# Nanobody variants against zebrafish Band 4.1-like protein 4

The starting design was a nanobody modelled against helices and neighbouring strands of zebrafish Band 4.1-like protein 4 (epb41l4a).

Target: FYCEVLLLDESKLILTTQQQGIKKSTRGSVVLDYVFSHVNLAETEYFGVRYCDRSHQTFWLDPSKTLAEHKDLIATGPPYTLYFGVKFYAEDPGKLKEEITRYQFFLQVKQDVLQGRLPCAFNISAQLAALAIQSELGDYDPYKHTAGYVSEYRFVPDQKEDLEDSIEQIHKTLLGQVPAEAENNYLAIAKTLEMYGVDLHPVFGEKQAEYFLGLTPVGVVVYKNKTQVGKYFWPRITKVYFKETQFELRVLGRDCNETSFFFDAASKTACKNLWKCCVEHHTFFRMPE

Starting design: ELQLVESGGGLVQAGGSLTVSCAASGFTFSDYAMGWSRQAPGKERELVAMIVSERSTAYADTVEGRFTISRDNAKNTLYLQMNSLKPEDTAMYYCVAGDEATYTINPEDYDYWGQGTQVTVSG

This is the structural model for those sequences.
């Protein structure tokens, strides 16, 4: 057995039979514990390890199953590639108890912004990038940070010179912020963005209309053409079910009447994954706070 | 044929604790969502706890923080640990099962029911 676990700081953790005794009969929890210990996490409930199947669908490694029982993972290797990340986004990451937990959240959200999963307006993008630079480089120093220094770093998908100029001006205003403070301020801004902590799943509604279901810290959100068209808070969701490719979400309305919404996933595998992620979110977030 | 047999019910004083169990047979236990429903005389059935996996559980507001559902897939057994019991918890407790996708707070969504075990809380 040979696998690479890609960490959020872009480093790799190599796990092998020879060094760790990890075999296909090893449970996912053992792999997770190696990763959590490596990054020194105690608040592990927010995190998981993902893999992609041969069809490029992503799944969370199940801690209760053996690696061999993850048939779609086993089919991809050896070698195997796993991705450490935030599974459940805390609604307020500032309330996380340990700095190392907030640091991992910062790395995850920074990646989300860079990869375009967390869209930001120009002004917000500049603020976030300046905080990320403050964390990485420390205080602005005109003798170290020569013209164009921001261009050596990537913070957003379409980073143009006008944004980079704005980032530099904001960086100059952050004198005295230590890395942990800048990272917390980054998260305090990012947590307010619409797509913060949203796990998107493509689905189809009536007449094959295309939607996305977003699994979020507060509930399930329905998107059409990047526009929110429905929002169902976790305490209002009374049933999550699937059969074959059809996903069912039953919600309790303000009038105390229940309504079921039906969506189709592209495949049975995608539908079951949506159901599992939705159930896991409901369990984690049904008790707000 | 699928069978659910509850046990462990009885009389307990208010503030006390009790564990009820459900032995399951005739199906692949790990493939089913499980739960506990209760019914007091003259009252509607209430789903008090459900479990689809060790990490995917839900509880009725009336028992949250006091009751814990668990399952042992190796022994084909479902458990409900009931702490800080109140006279209002007095009911017949039923083991229930649905297919693996059944994640619901409504007892009517479960297809299979045991015969029940009586829990009586005095005081």

CDR3 made most of the contacts, pairing its backbone with target Thr238 and Val240 and setting Tyr103 against target Val279 and His282. CDR2 and the adjoining framework reached target Arg286.

Numbering is sequential along each chain rather than by an antibody scheme, and residues belong to the binder unless marked as the target's. All structures and binding effects were computed, and none was tested experimentally.

## 1. Val52 to Trp

Val52, in CDR2, had no consistent contact with the target. With Trp there, the candidate came out behind the starting design in the prediction. The indole lay against target Trp275 and Val279, but contacts shifted elsewhere, and Glu64 lost its salt bridge to target Arg286. Accommodating the ring probably disturbed the fit.

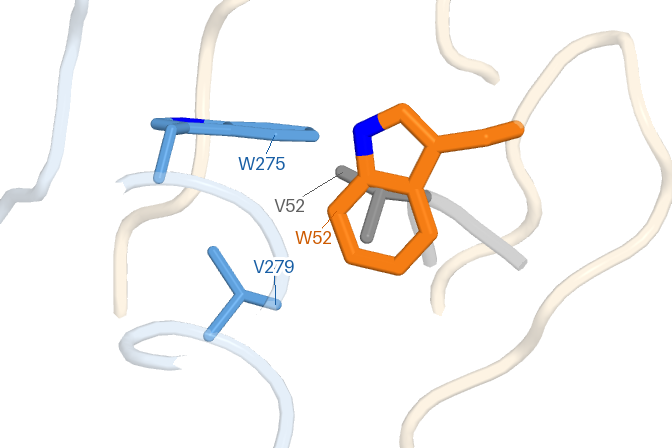
Val52 to Trp, with the old side chain gray, the new one orange, and target Trp275 and Val279 blue. Dashes in these pictures mark polar contacts in a single prediction; a bond that most other predictions lack is treated as absent in the text.

## 2. Val52 to Thr

The same Val52 was changed to Thr, similar in shape but polar. This was a better predicted binder and became the working design. Thr52 rested against target Trp275, and Asp61 gained a salt bridge to target Arg286. A compact side chain with a hydroxyl may suit this spot better than a purely hydrophobic one.

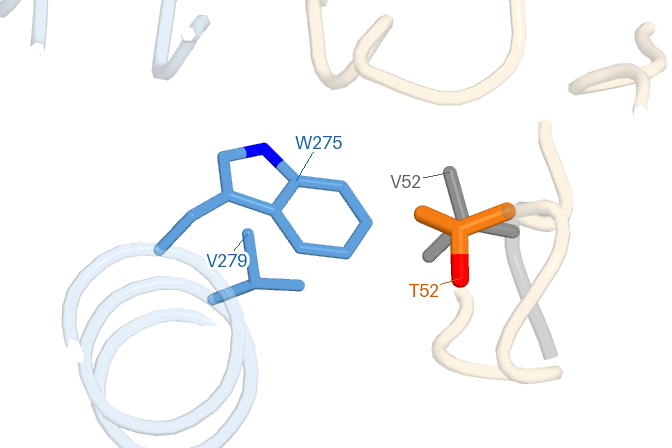
Val52 to Thr beside target Trp275 and Val279.

## 3. Glu54 to Ser, Glu100 to Trp, Asp109 to Trp

All three original residues formed salt bridges: Glu54 with target Lys65, Lys272 and Lys276, Glu100 with target Lys272, and Asp109 with target Arg250. The candidate was predicted to bind far worse and was dropped. It could not be placed reliably. Removing so much complementary charge was a plausible cause, although no single change could be blamed.

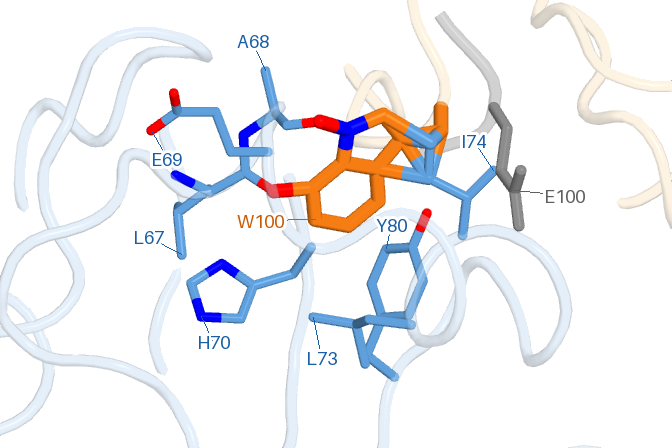
Glu100 to Trp, with target residues including His70, Leu73 and Tyr80.

## 4. Glu54 to Gly, Tyr103 to Leu, Asn106 to Tyr

Glu54 bridged the target lysines, while Asn106 only grazed target Arg250 and Glu258. Tyr103 nestled against target Val240, Val279 and His282, and hydrogen-bonded to target His282 and Thr283. This combination fell far behind in the prediction, leaving the working design unchanged. No dependable binding orientation emerged, perhaps because the acid, the aromatic ring or both were needed as anchors.

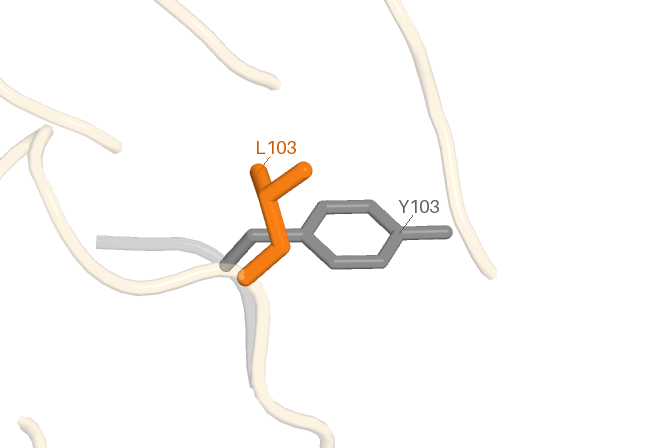
Close-up of Tyr103 to Leu.

## 5. Ala58 to Tyr, Asn106 to His, Asp109 to Glu

Ala58 had no regular partner, Asn106 was marginally engaged, and Asp109 paired with target Arg250. Together the changes came out ahead in the prediction, and all were carried forward.

Tyr58 leaned on target His282 and Arg286, and His106 hydrogen-bonded to target Glu258. Glu109, one methylene longer than Asp, bridged to target Lys239 as well as Arg250. Greater reach plausibly helped, though the individual contributions were not separated.

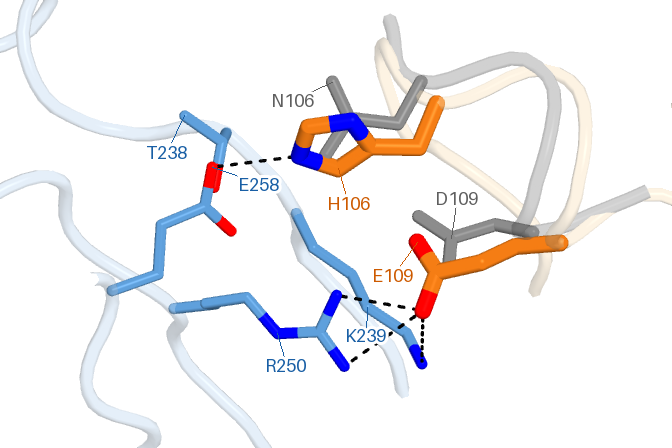
Asn106 to His and Asp109 to Glu, with target Thr238, Lys239, Arg250 and Glu258.

## 6. Thr52 to Phe

Thr52 touched target Trp275. Phe made a far poorer predicted binder, so Thr stayed. The model found no convincing placement. Together with the Trp variant, this suggested limited room for aromatic rings, although size alone would not explain why Phe was the one to unsettle the whole pose.

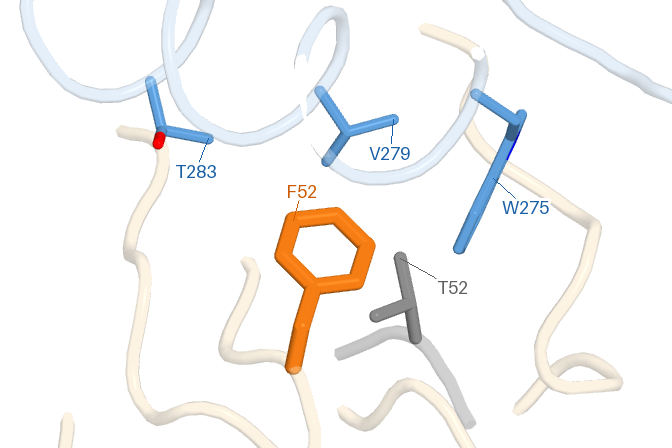
Thr52 to Phe, with target Trp275, Val279 and Thr283.

## 7. Tyr103 to Trp, Glu109 to Asp

Tyr103 sat among target Val240, Val279 and His282, and Glu109 paired with target Lys239 and Arg250. Predicted binding was much worse, and neither change was kept. The binder's position became uncertain. Because earlier designs had tolerated Asp109, the likelier cause was Trp103, which is bulkier than Tyr and lacks its hydroxyl.

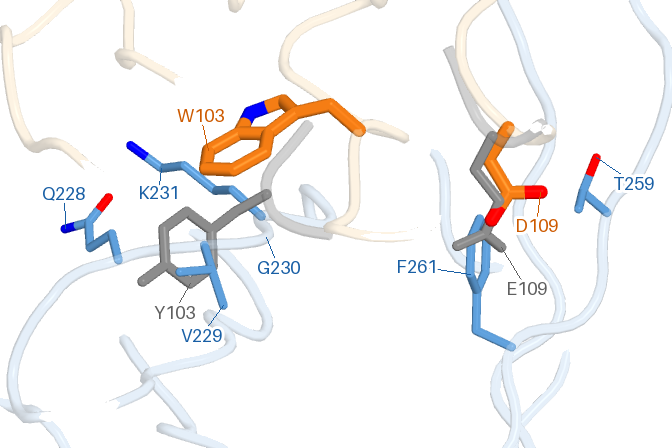
Tyr103 to Trp and Glu109 to Asp, with target residues including Val229, Lys231 and Phe261.

## 8. Arg55 to Ser

Arg55 only brushed target Ser64. The Ser candidate finished about level in the prediction, and the working design retained Arg. Ser55 made no lasting contact, suggesting that this position contributed little. The salt bridge from Glu100 to target Lys272 also disappeared, without evident cost.

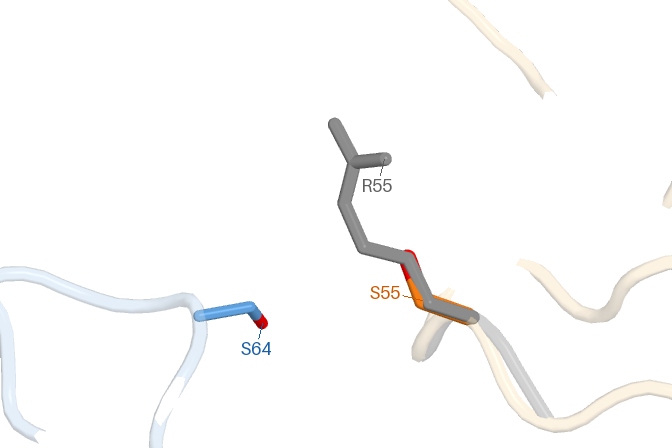
Arg55 to Ser near target Ser64.

## 9. His106 to Glu, Glu109 to Asp

His106 hydrogen-bonded to target Glu258, while Glu109 engaged target Lys239 and Arg250. The candidate trailed far behind in the prediction and was set aside. Its modelled complex was too uncertain to interpret. Glu106 may have been repelled by target Glu258, with the shorter Asp109 possibly adding to the loss.

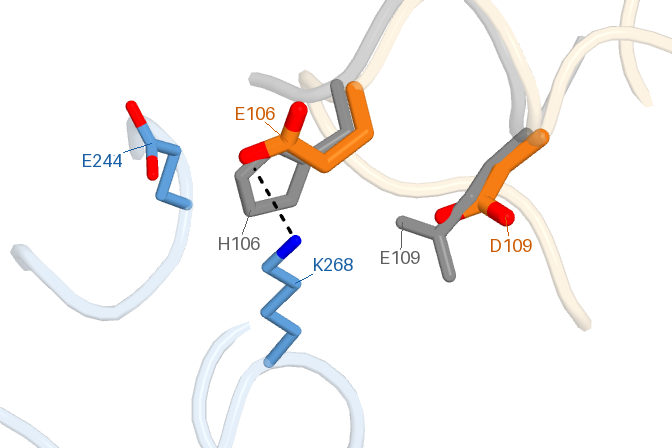
His106 to Glu and Glu109 to Asp, with target Glu244 and Lys268.

## 10. Glu54 to Asp, Glu109 to Asp

Both changes kept the charge but shortened the side chain. Glu54 had reached target Lys65, Lys272, Lys276 and Trp275, and Glu109 target Lys239 and Arg250. The result was a much poorer predicted binder, so both glutamates remained. No trustworthy pose was found. Reach apparently mattered as well as charge, at one position or both.

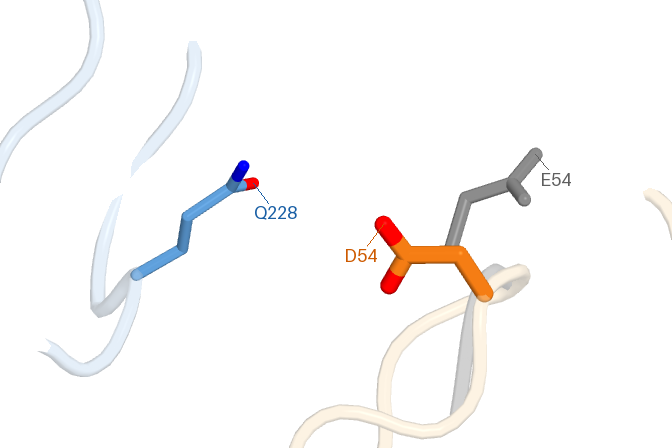
Glu54 to Asp, with target Gln228.

## 11. Ala101 to Gly

Ala101 lay against target Tyr241 and Phe242, its backbone hydrogen-bonded to target Trp275. The Gly candidate was predicted to bind better and became the working design. Gly101 kept that bond and added one to the backbone of target Phe242, a residue Glu100 now also touched. Losing the methyl group probably let CDR3 settle closer to the target strand.

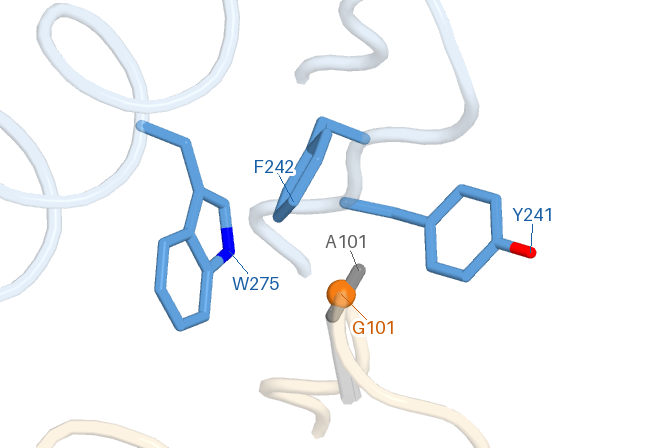
Ala101 to Gly among target Tyr241, Phe242 and Trp275.

## 12. Asp99 to Val

Asp99 both touched and hydrogen-bonded to target Tyr241. Val left predicted binding essentially unchanged and was not adopted. It still lay against that tyrosine, without the hydrogen bond. Gly101 lost its backbone bond to target Phe242, while Thr104 gained a hydrogen bond to target Arg250, so gains and losses may have balanced.

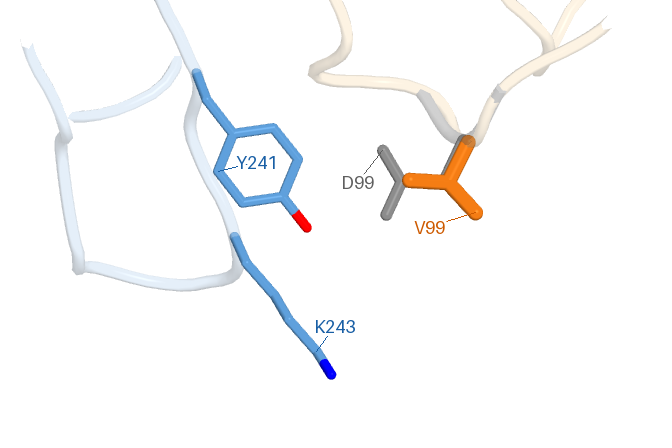
Asp99 to Val, with target Tyr241 and Lys243.

## 13. Tyr58 to Gln, Tyr59 to Glu

Both tyrosines met target Arg286, Tyr58 through packing and Tyr59 through a backbone hydrogen bond. Replacing them gave a poorer predicted binder, which was not kept. Gln58 and Glu59 only skimmed the arginine, despite the acid's complementary charge, and Ile105 lost its hold on target Thr238. One or both rings may have steadied this side of the interface.

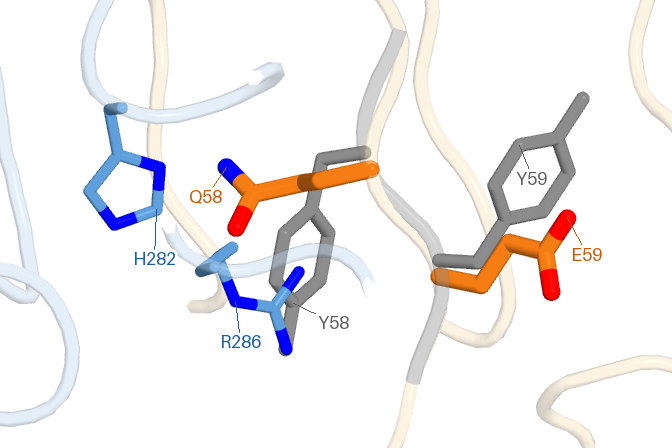
Tyr58 to Gln and Tyr59 to Glu, with target His282 and Arg286.

## 14. Gly101 to Val

Gly101 hydrogen-bonded through its backbone to target Phe242 and Trp275. With Val, the candidate came out far behind in the prediction. Val101 pressed against target Tyr241, Phe242 and Trp275 but lost the backbone pairing, while Thr52 and Glu54 came away from target Trp275. The branched side chain probably wedged the surfaces apart, consistent with the predicted order of Gly, then Ala, then Val.

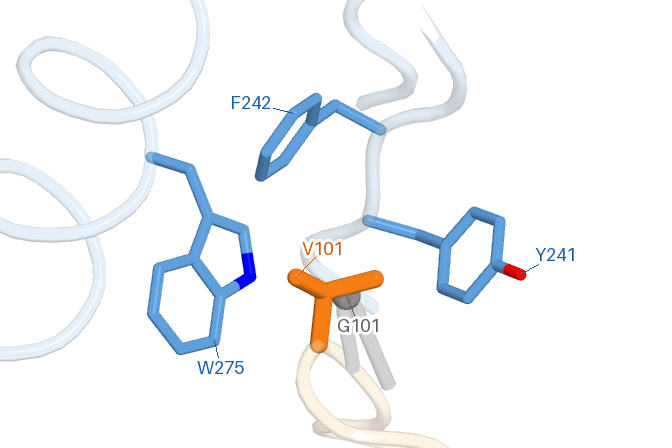
Gly101 to Val among target Tyr241, Phe242 and Trp275.

## The resulting design

Candidate 11 was the best overall, with a confidently modelled interface and far better predicted binding than the start. It carried Val52 to Thr, Ala58 to Tyr, Ala101 to Gly, Asn106 to His and Asp109 to Glu.

Final design: ELQLVESGGGLVQAGGSLTVSCAASGFTFSDYAMGWSRQAPGKERELVAMITSERSTYYADTVEGRFTISRDNAKNTLYLQMNSLKPEDTAMYYCVAGDEGTYTIHPEEYDYWGQGTQVTVSG

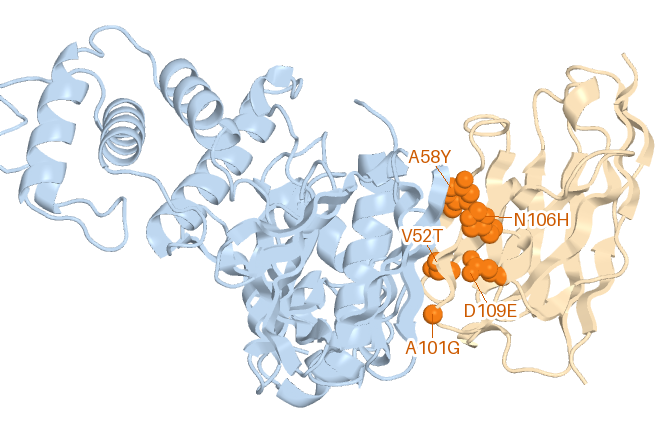
The final complex, with the target pale blue, the binder pale orange and the changed side chains as orange spheres.

## What this target wants from a binder

The predictions favored a CDR3 that paired closely with the target strand from Thr238 to Phe242, with Gly at 101 and Tyr at 103. They favored long acidic side chains at 54 and 109 facing the target's basic residues, compact Thr at 52, tyrosines at 58 and 59, and His at 106. Only the preferences at 52 and 101 rested on isolated changes. Positions 55 and 99 tolerated the replacements tried.

The modelled results argued against aromatic rings at 52 and bulk at 101. Less directly, they also discouraged replacing Tyr103, shortening or removing the acids at 54 and 109, and placing a negative charge opposite target Glu258.